How does a small helical protein take hold of a site made mostly of loops? On our target, a dinitrogenase iron-molybdenum cofactor biosynthesis domain-containing protein from Bradyrhizobium, oily side chains lie close to histidines, hydroxyl groups and charges. A binder has to cover the first kind while replacing any water it takes from the rest.

Here is the target: MKIDSTTFGTITIDGKTYEHDVVVRLSGEIVKRKKKLSKKLHGTSHVLSEDEARFLFERGCDQVVIGSGQMGNVHLSPEAEAYFERKGCEVLLKPTPEAIQMFNRSRARRIGLFHVTC

And here is the starting minibinder, 74 residues long: GLEKLKKLLTKEQWNAFLEIRKFLIEKKKNGSAKKKIDKKAMKKFMREFYDKAKANNLMTKEVNYLISLYSDYL

Computed backbone of the complex, before any changes:
Amino acid sequence: MKIDSTTFGTITIDGKTYEHDVVVRLSGEIVKRKKKLSKKLHGTSHVLSEDEARFLFERGCDQVVIGSGQMGNVHLSPEAEAYFERKGCEVLLKPTPEAIQMFNRSRARRIGLFHVTC
Amino acid sequence: GLEKLKKLLTKEQWNAFLEIRKFLIEKKKNGSAKKKIDKKAMKKFMREFYDKAKANNLMTKEVNYLISLYSDYL
Repeated sequence: MKIDSTTFGTITIDGKTYEHDVVVRLSGEIVKRKKKLSKKLHGTSHVLSEDEARFLFERGCDQVVIGSGQMGNVHLSPEAEAYFERKGCEVLLKPTPEAIQMFNRSRARRIGLFHVTC
Repeated sequence: GLEKLKKLLTKEQWNAFLEIRKFLIEKKKNGSAKKKIDKKAMKKFMREFYDKAKANNLMTKEVNYLISLYSDYL
């Protein structure tokens, strides 16, 4: 599978364009990001909550690639960061245009979270 | 900040900005909005708006506020 491109508010994966934030599972399945898990706890989807980290994590995941938006505004709460550390899952956090390239080049068992706006 | 933005936009674009901003504020505050907005049209406007603001170095507090509201909504 290949993440083709991203613009403000979009991401294109295997020729299909999504107009919302996406999660790329270990299987390659594309699902919609569950922003409410962070918004309910932190008041914004730009601070990733522990609950959202639990939703993202899959058994056997070595790496989570996080696209933090076109302006790089997403970051992990301390609790989310600690969660991935306890699971032995490396977090790679970059602005989304850079993160998609990183995801494509990675040979790890990885999941992706891609924030497509700011 | 808003005066420079207003000068940059057509009258139609400025009215859309005000309508979308009002809608997103109501959605965040109340969980619902009185007036419906076509989601496809809002996405197109916000993409064009972001590109125009960035190209003209107008990523001001007011512009970033709208972009953030939209980001949480989308």

Every structure and outcome you will see comes from computation, and none from experiment. We compare each mutant with the working design, the best one so far.

We begin with F17Y, in the binder's second helix, where the phenylalanine has no lasting contact with the target. If this mutation is engineered in, the target is predicted to find an essentially unchanged partner. The tyrosine makes no lasting contact either, so its hydroxyl presumably has nothing to offer the interface. We keep F17.

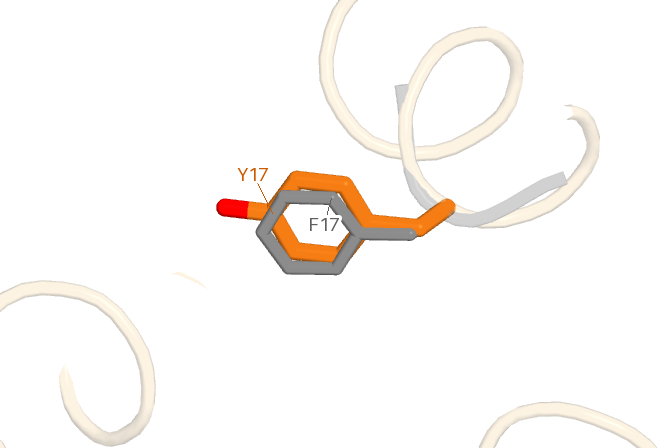
F17Y, with no target residue near enough to draw; in these close-ups the old side chain is gray, the new one orange and target residues blue. Only one of the repeated predictions is pictured each time, with dashes for its possible hydrogen bonds; a bond that most other predictions lack is treated as absent in the text.

Now take N64M, in the fourth helix, where the asparagine only grazes the target's M71. The predicted effect is favorable for binding. The new methionine packs against M71, and a flexible, nonpolar chain is probably better company for it than an amide that prefers water. This mutant becomes the working design.

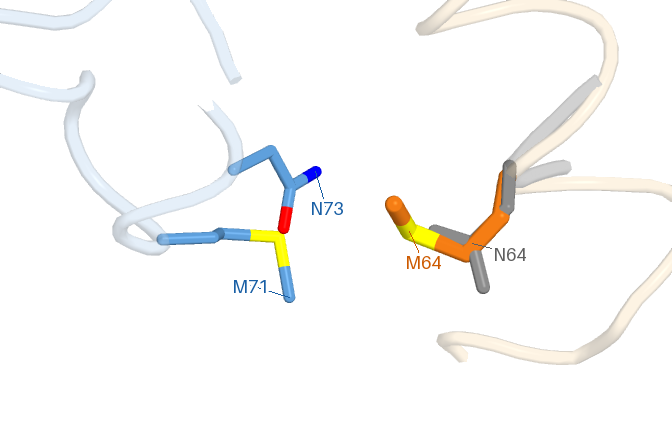
N64M beside the target's M71 and N73.

Further along that helix, Y70W replaces a tyrosine resting on the target's F8 and T117. Should it be adopted, we expect the target to be held more weakly. Tryptophan keeps F8 but loses T117, which suggests that the larger ring cannot settle against both. Y70 stays.

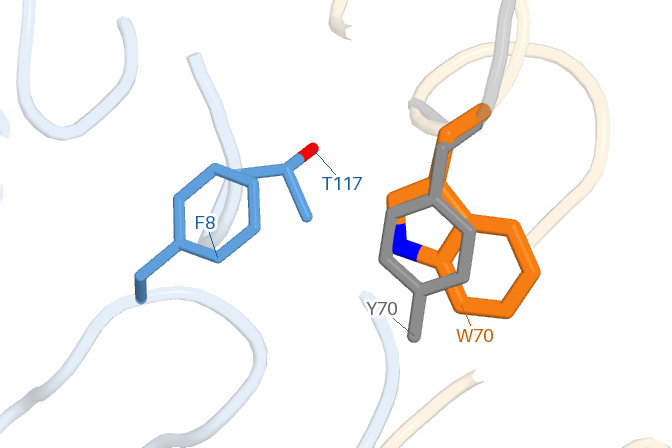
Y70W with the target's F8 and T117.

L74Q changes the binder's terminal leucine, which brushes the target's G9, E19, K35 and T117. Modelled binding remains comparable. Glutamine brushes the same residues except G9, and the binder's K28 gains a hydrogen bond to the backbone of the target's G43. Such light contact apparently tolerates a polar side chain, but with no clear gain we leave it aside.

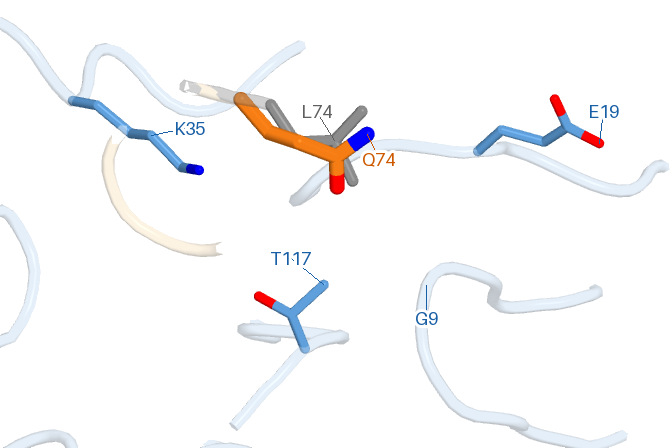
L74Q among the target's G9, E19, K35 and T117.

Consider D72W, in the fourth helix. The aspartate packs on the target's T44 and hydrogen-bonds to T44, to S45 and to the backbone of S45, while a backbone hydrogen bond links it to the target's K39. When introduced, the mutation is predicted to impair binding. Tryptophan keeps the bond to K39 and packs against that lysine, but gives up T44 and S45. Added bulk seems a poor exchange for a carboxylate that accepts hydrogen bonds from this loop.

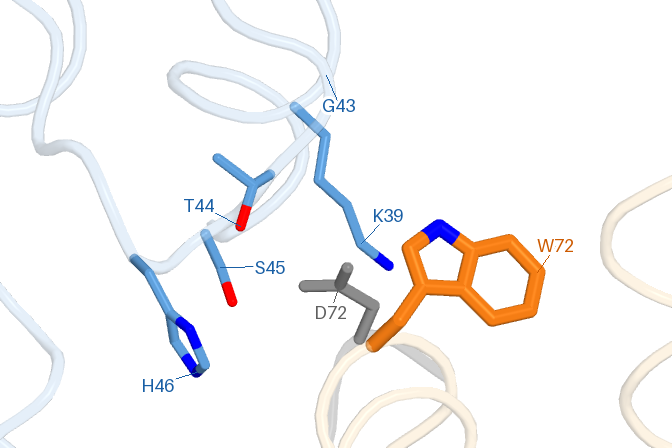
D72W near the target's K39, G43, T44, S45 and H46.

D72Y puts tyrosine in place of that same aspartate, with its ties to K39, T44 and S45. Following this mutation, computed binding is reduced. Tyrosine packs on the target's T44 and H46 and makes a backbone hydrogen bond to T44, but the links to S45 and K39 disappear. Neither aromatic residue reproduces the aspartate's bonding, the likely reason both fall short. We keep D72.

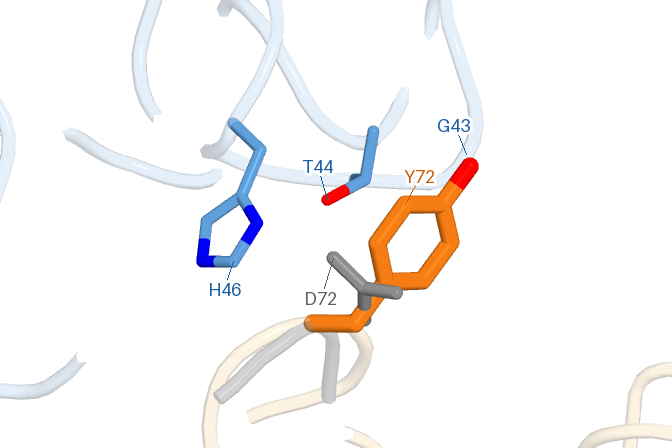
D72Y with the target's G43, T44 and H46, the old binder superimposed on the new pose.

In the third helix, M46I alters a methionine that just reaches the target's F8. With this mutation, the target is predicted to find a much looser partner. Isoleucine does pack on F8, but the binder's Y70 loses both F8 and T117. Perhaps the stiffer, branched side chain disturbs its neighbors, so that a local gain costs more elsewhere. M46 remains.

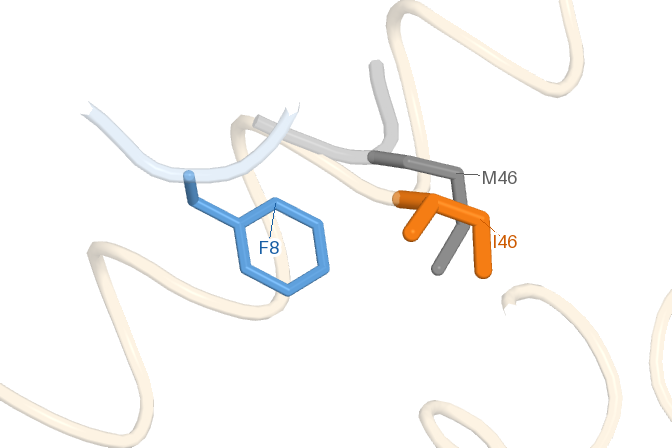
M46I next to the target's F8.

I67G removes a fourth-helix side chain that packs on the target's F8 and C118. The computed effect is strongly unfavorable. Glycine scarcely reaches C118, and the binder's S71 loses its hydrogen bonds to the target's H46 and H115. The binder's Y50 shifts from the target's M71 to C118, and D72 gains packing on K39. I67 probably helps seat the whole helix, which glycine may also make floppier, and we retain it.

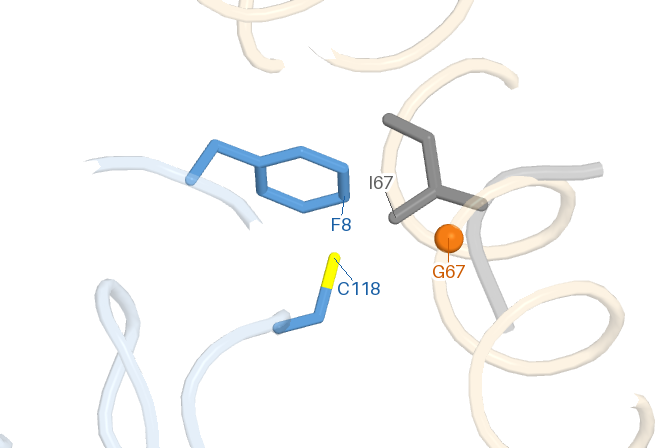
I67G with the target's F8 and C118.

We return to the terminal leucine, lightly touching the target's G9, E19, K35 and T117, for L74I. Should this be adopted, the target is expected to be held more tightly. Yet isoleucine merely brushes K35 and T117, and the binder's K43 loses its salt bridge to E19. The contacts do not explain the gain. L74I joins N64M in the working design.

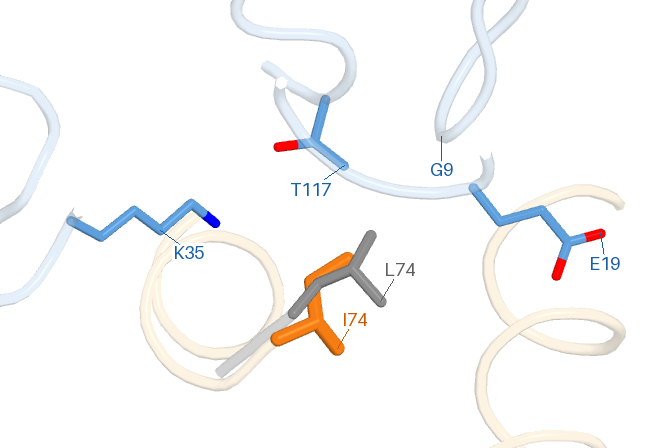
L74I among the target's G9, E19, K35 and T117.

S71D changes a fourth-helix serine that hydrogen-bonds to the target's H46, H115 and T117, with a backbone hydrogen bond to the target's K35. Predicted binding deteriorates. Aspartate keeps K35, H46 and T117 and bonds to the backbone of C118, but loses H115, while the binder's Y50 again trades the target's M71 for C118. A larger, charged group may fit poorly where a small hydroxyl can both donate and accept. We keep the serine.

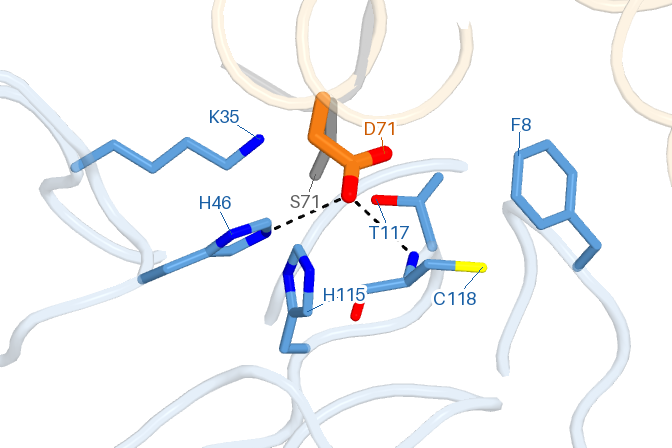
S71D surrounded by the target's F8, K35, H46, H115, T117 and C118.

K28Q lies in the second helix, where the lysine makes only glancing contact with the target's G43. When introduced, it has no appreciable effect on modelled binding. Glutamine finds no steady partner, so the lysine's contact is probably worth little. The working design is unchanged.

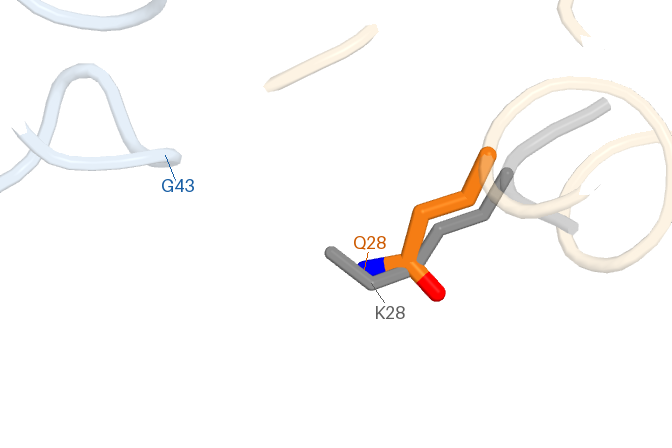
K28Q near the target's G43.

Y50F takes the hydroxyl off a third-helix ring that packs on the target's F8 and M71. Following this mutation, predicted binding is enhanced. Phenylalanine keeps both and adds the target's Q70. Elsewhere, the binder's K54 packs on M71 and its S68 hydrogen-bonds to the target's H46. Without a hydroxyl to accommodate, the ring may sit more snugly in this largely nonpolar patch. We carry Y50F forward with N64M and L74I.

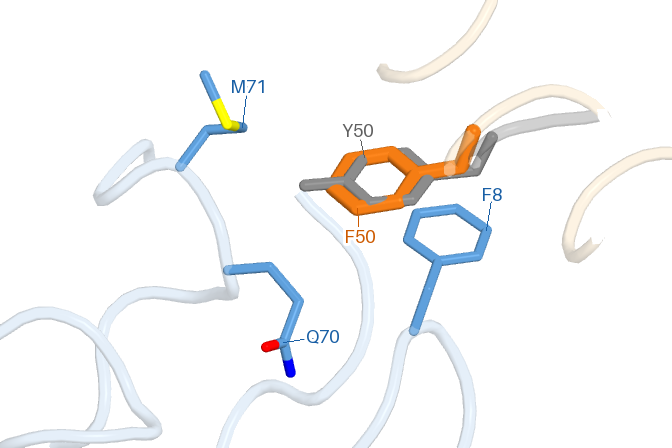
Y50F against the target's F8, Q70 and M71.

Also in the third helix is R47N. The arginine, which began in a salt bridge with the target's E19, now only skims F8. If asparagine is engineered in, the target is predicted to find a looser partner. Asparagine actually packs on F8, so the contacts offer no clear explanation, though losing a positive charge near E19 or a good helix former could matter. R47 stays.

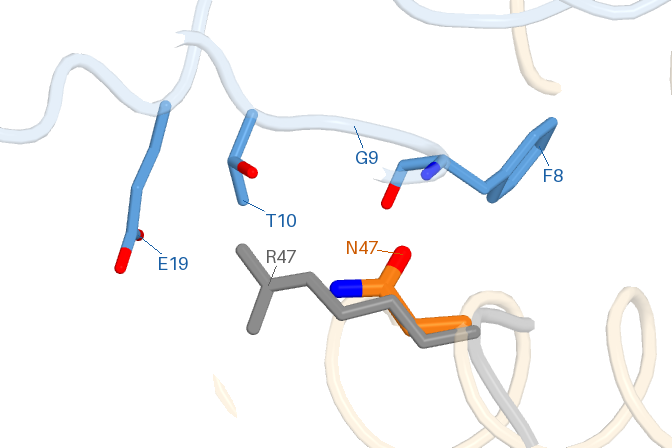
R47N with the target's F8, G9, T10 and E19.

F50V shrinks the binder's phenylalanine lying across the target's F8, Q70 and M71. The predicted effect is unfavorable. Valine reaches only F8, and the contacts of the binder's K54 with M71 and S68 with H46 vanish. Taken with tyrosine, this suggests that the position needs a ring's reach as well as nonpolar character. We keep F50.

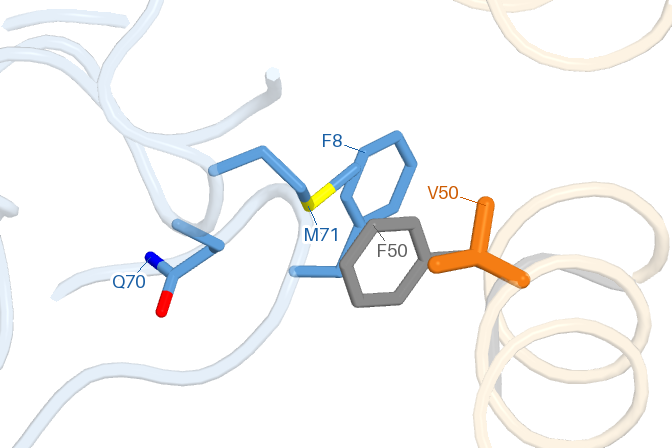
F50V facing the target's F8, Q70 and M71.

K35I concerns the binder's own K35, a loop residue with no persistent target contact. Should it be adopted, we expect the target to be held about equally tightly. Isoleucine stays clear of the target too, presumably leaving the interface undisturbed, and we do not take it up.

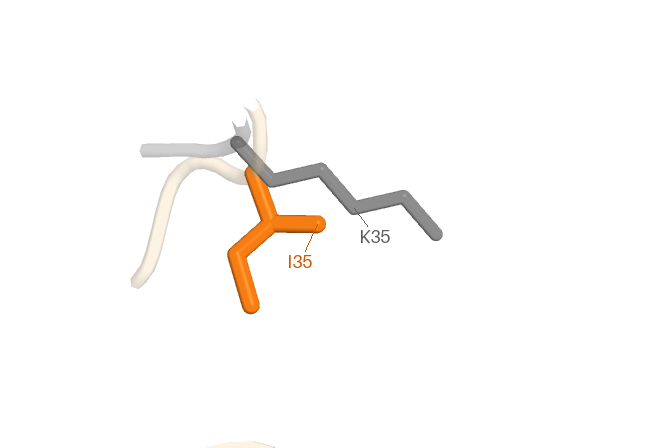
K35I on the binder, with no target residue close enough to draw.

S68I replaces the fourth-helix serine that now hydrogen-bonds to the target's H46. Computed binding stays much the same. Isoleucine gives up that bond and packs on the target's C118, so the two interactions may roughly balance. S68 remains.

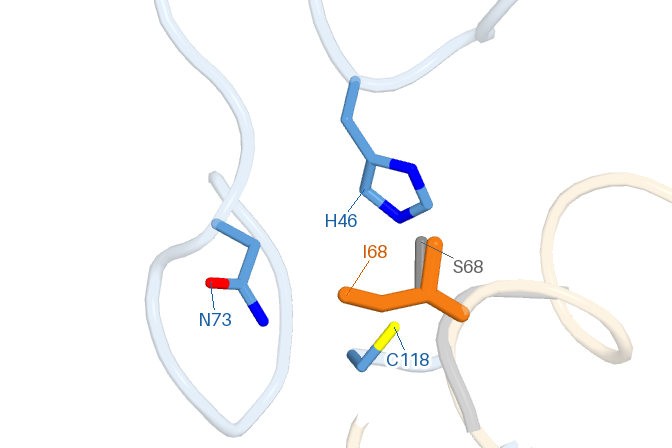
S68I with the target's H46, N73 and C118.

S71T adds a methyl group to the binder's serine that bonds to the target's H46, H115 and T117 and, through the backbone, K35. When introduced, it is predicted to impair binding severely. Threonine keeps its bonds to K35 and T117 and packs on H46 and T117, but bonds to neither histidine. The binder's K28 and S68 also lose hydrogen bonds, to the target's G43 backbone and H46 respectively. As with aspartate, the pocket seems to have little room for anything beyond serine, so S71 stays.

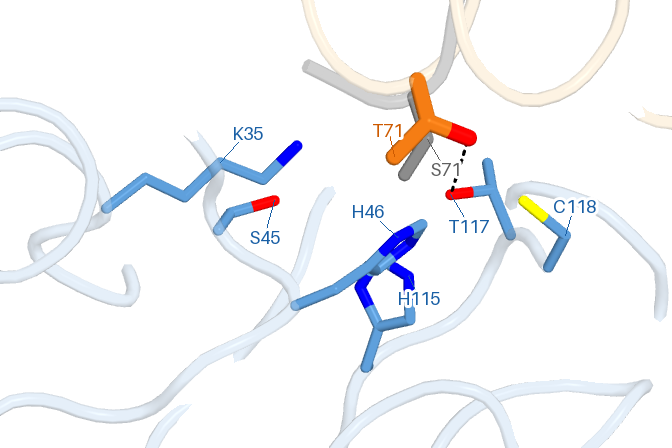
S71T surrounded by the target's K35, S45, H46, H115, T117 and C118.

The best design overall therefore carries Y50F, N64M and L74I. It is predicted to bind far better than the starting design, and its interface is modelled with confidence.

Here is its sequence: GLEKLKKLLTKEQWNAFLEIRKFLIEKKKNGSAKKKIDKKAMKKFMREFFDKAKANNLMTKEVMYLISLYSDYI

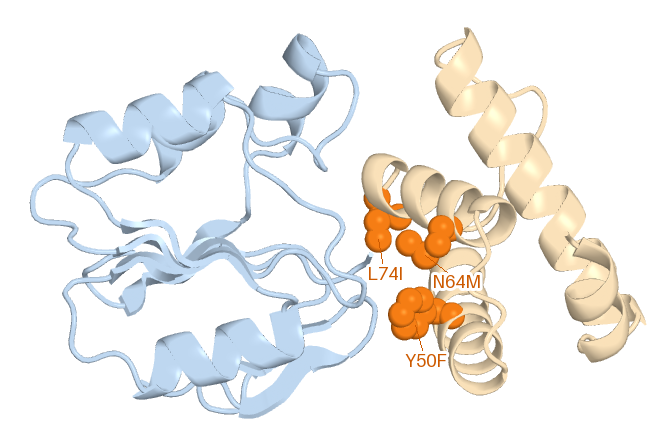
The whole final complex, with the target pale blue, the binder pale orange and the side chains that differ from the start as orange spheres.

So what does this target want? Over its F8, M71 and C118, the predictions favor well-fitted nonpolar packing: a plain aromatic ring at binder position 50, methionine at 64 and isoleucine at 67. The binder's Y70 also rests on F8, while K54 and M59 help cover M71. On the polar side, they favor a small hydroxyl at 71 for the target's H46, H115 and T117, and aspartate at 72 for its T44 and S45.

They also favor keeping the binder's M46 and R47 and ending with isoleucine at 74, though direct contacts say little about why. Positions 17, 28, 35 and 68 tolerate the substitutions tried. What the predictions advise against is shrinking the side chains at 50 and 67, enlarging those at 70, 71 and 72, and gaining a touch on F8 at the expense of the packing around it.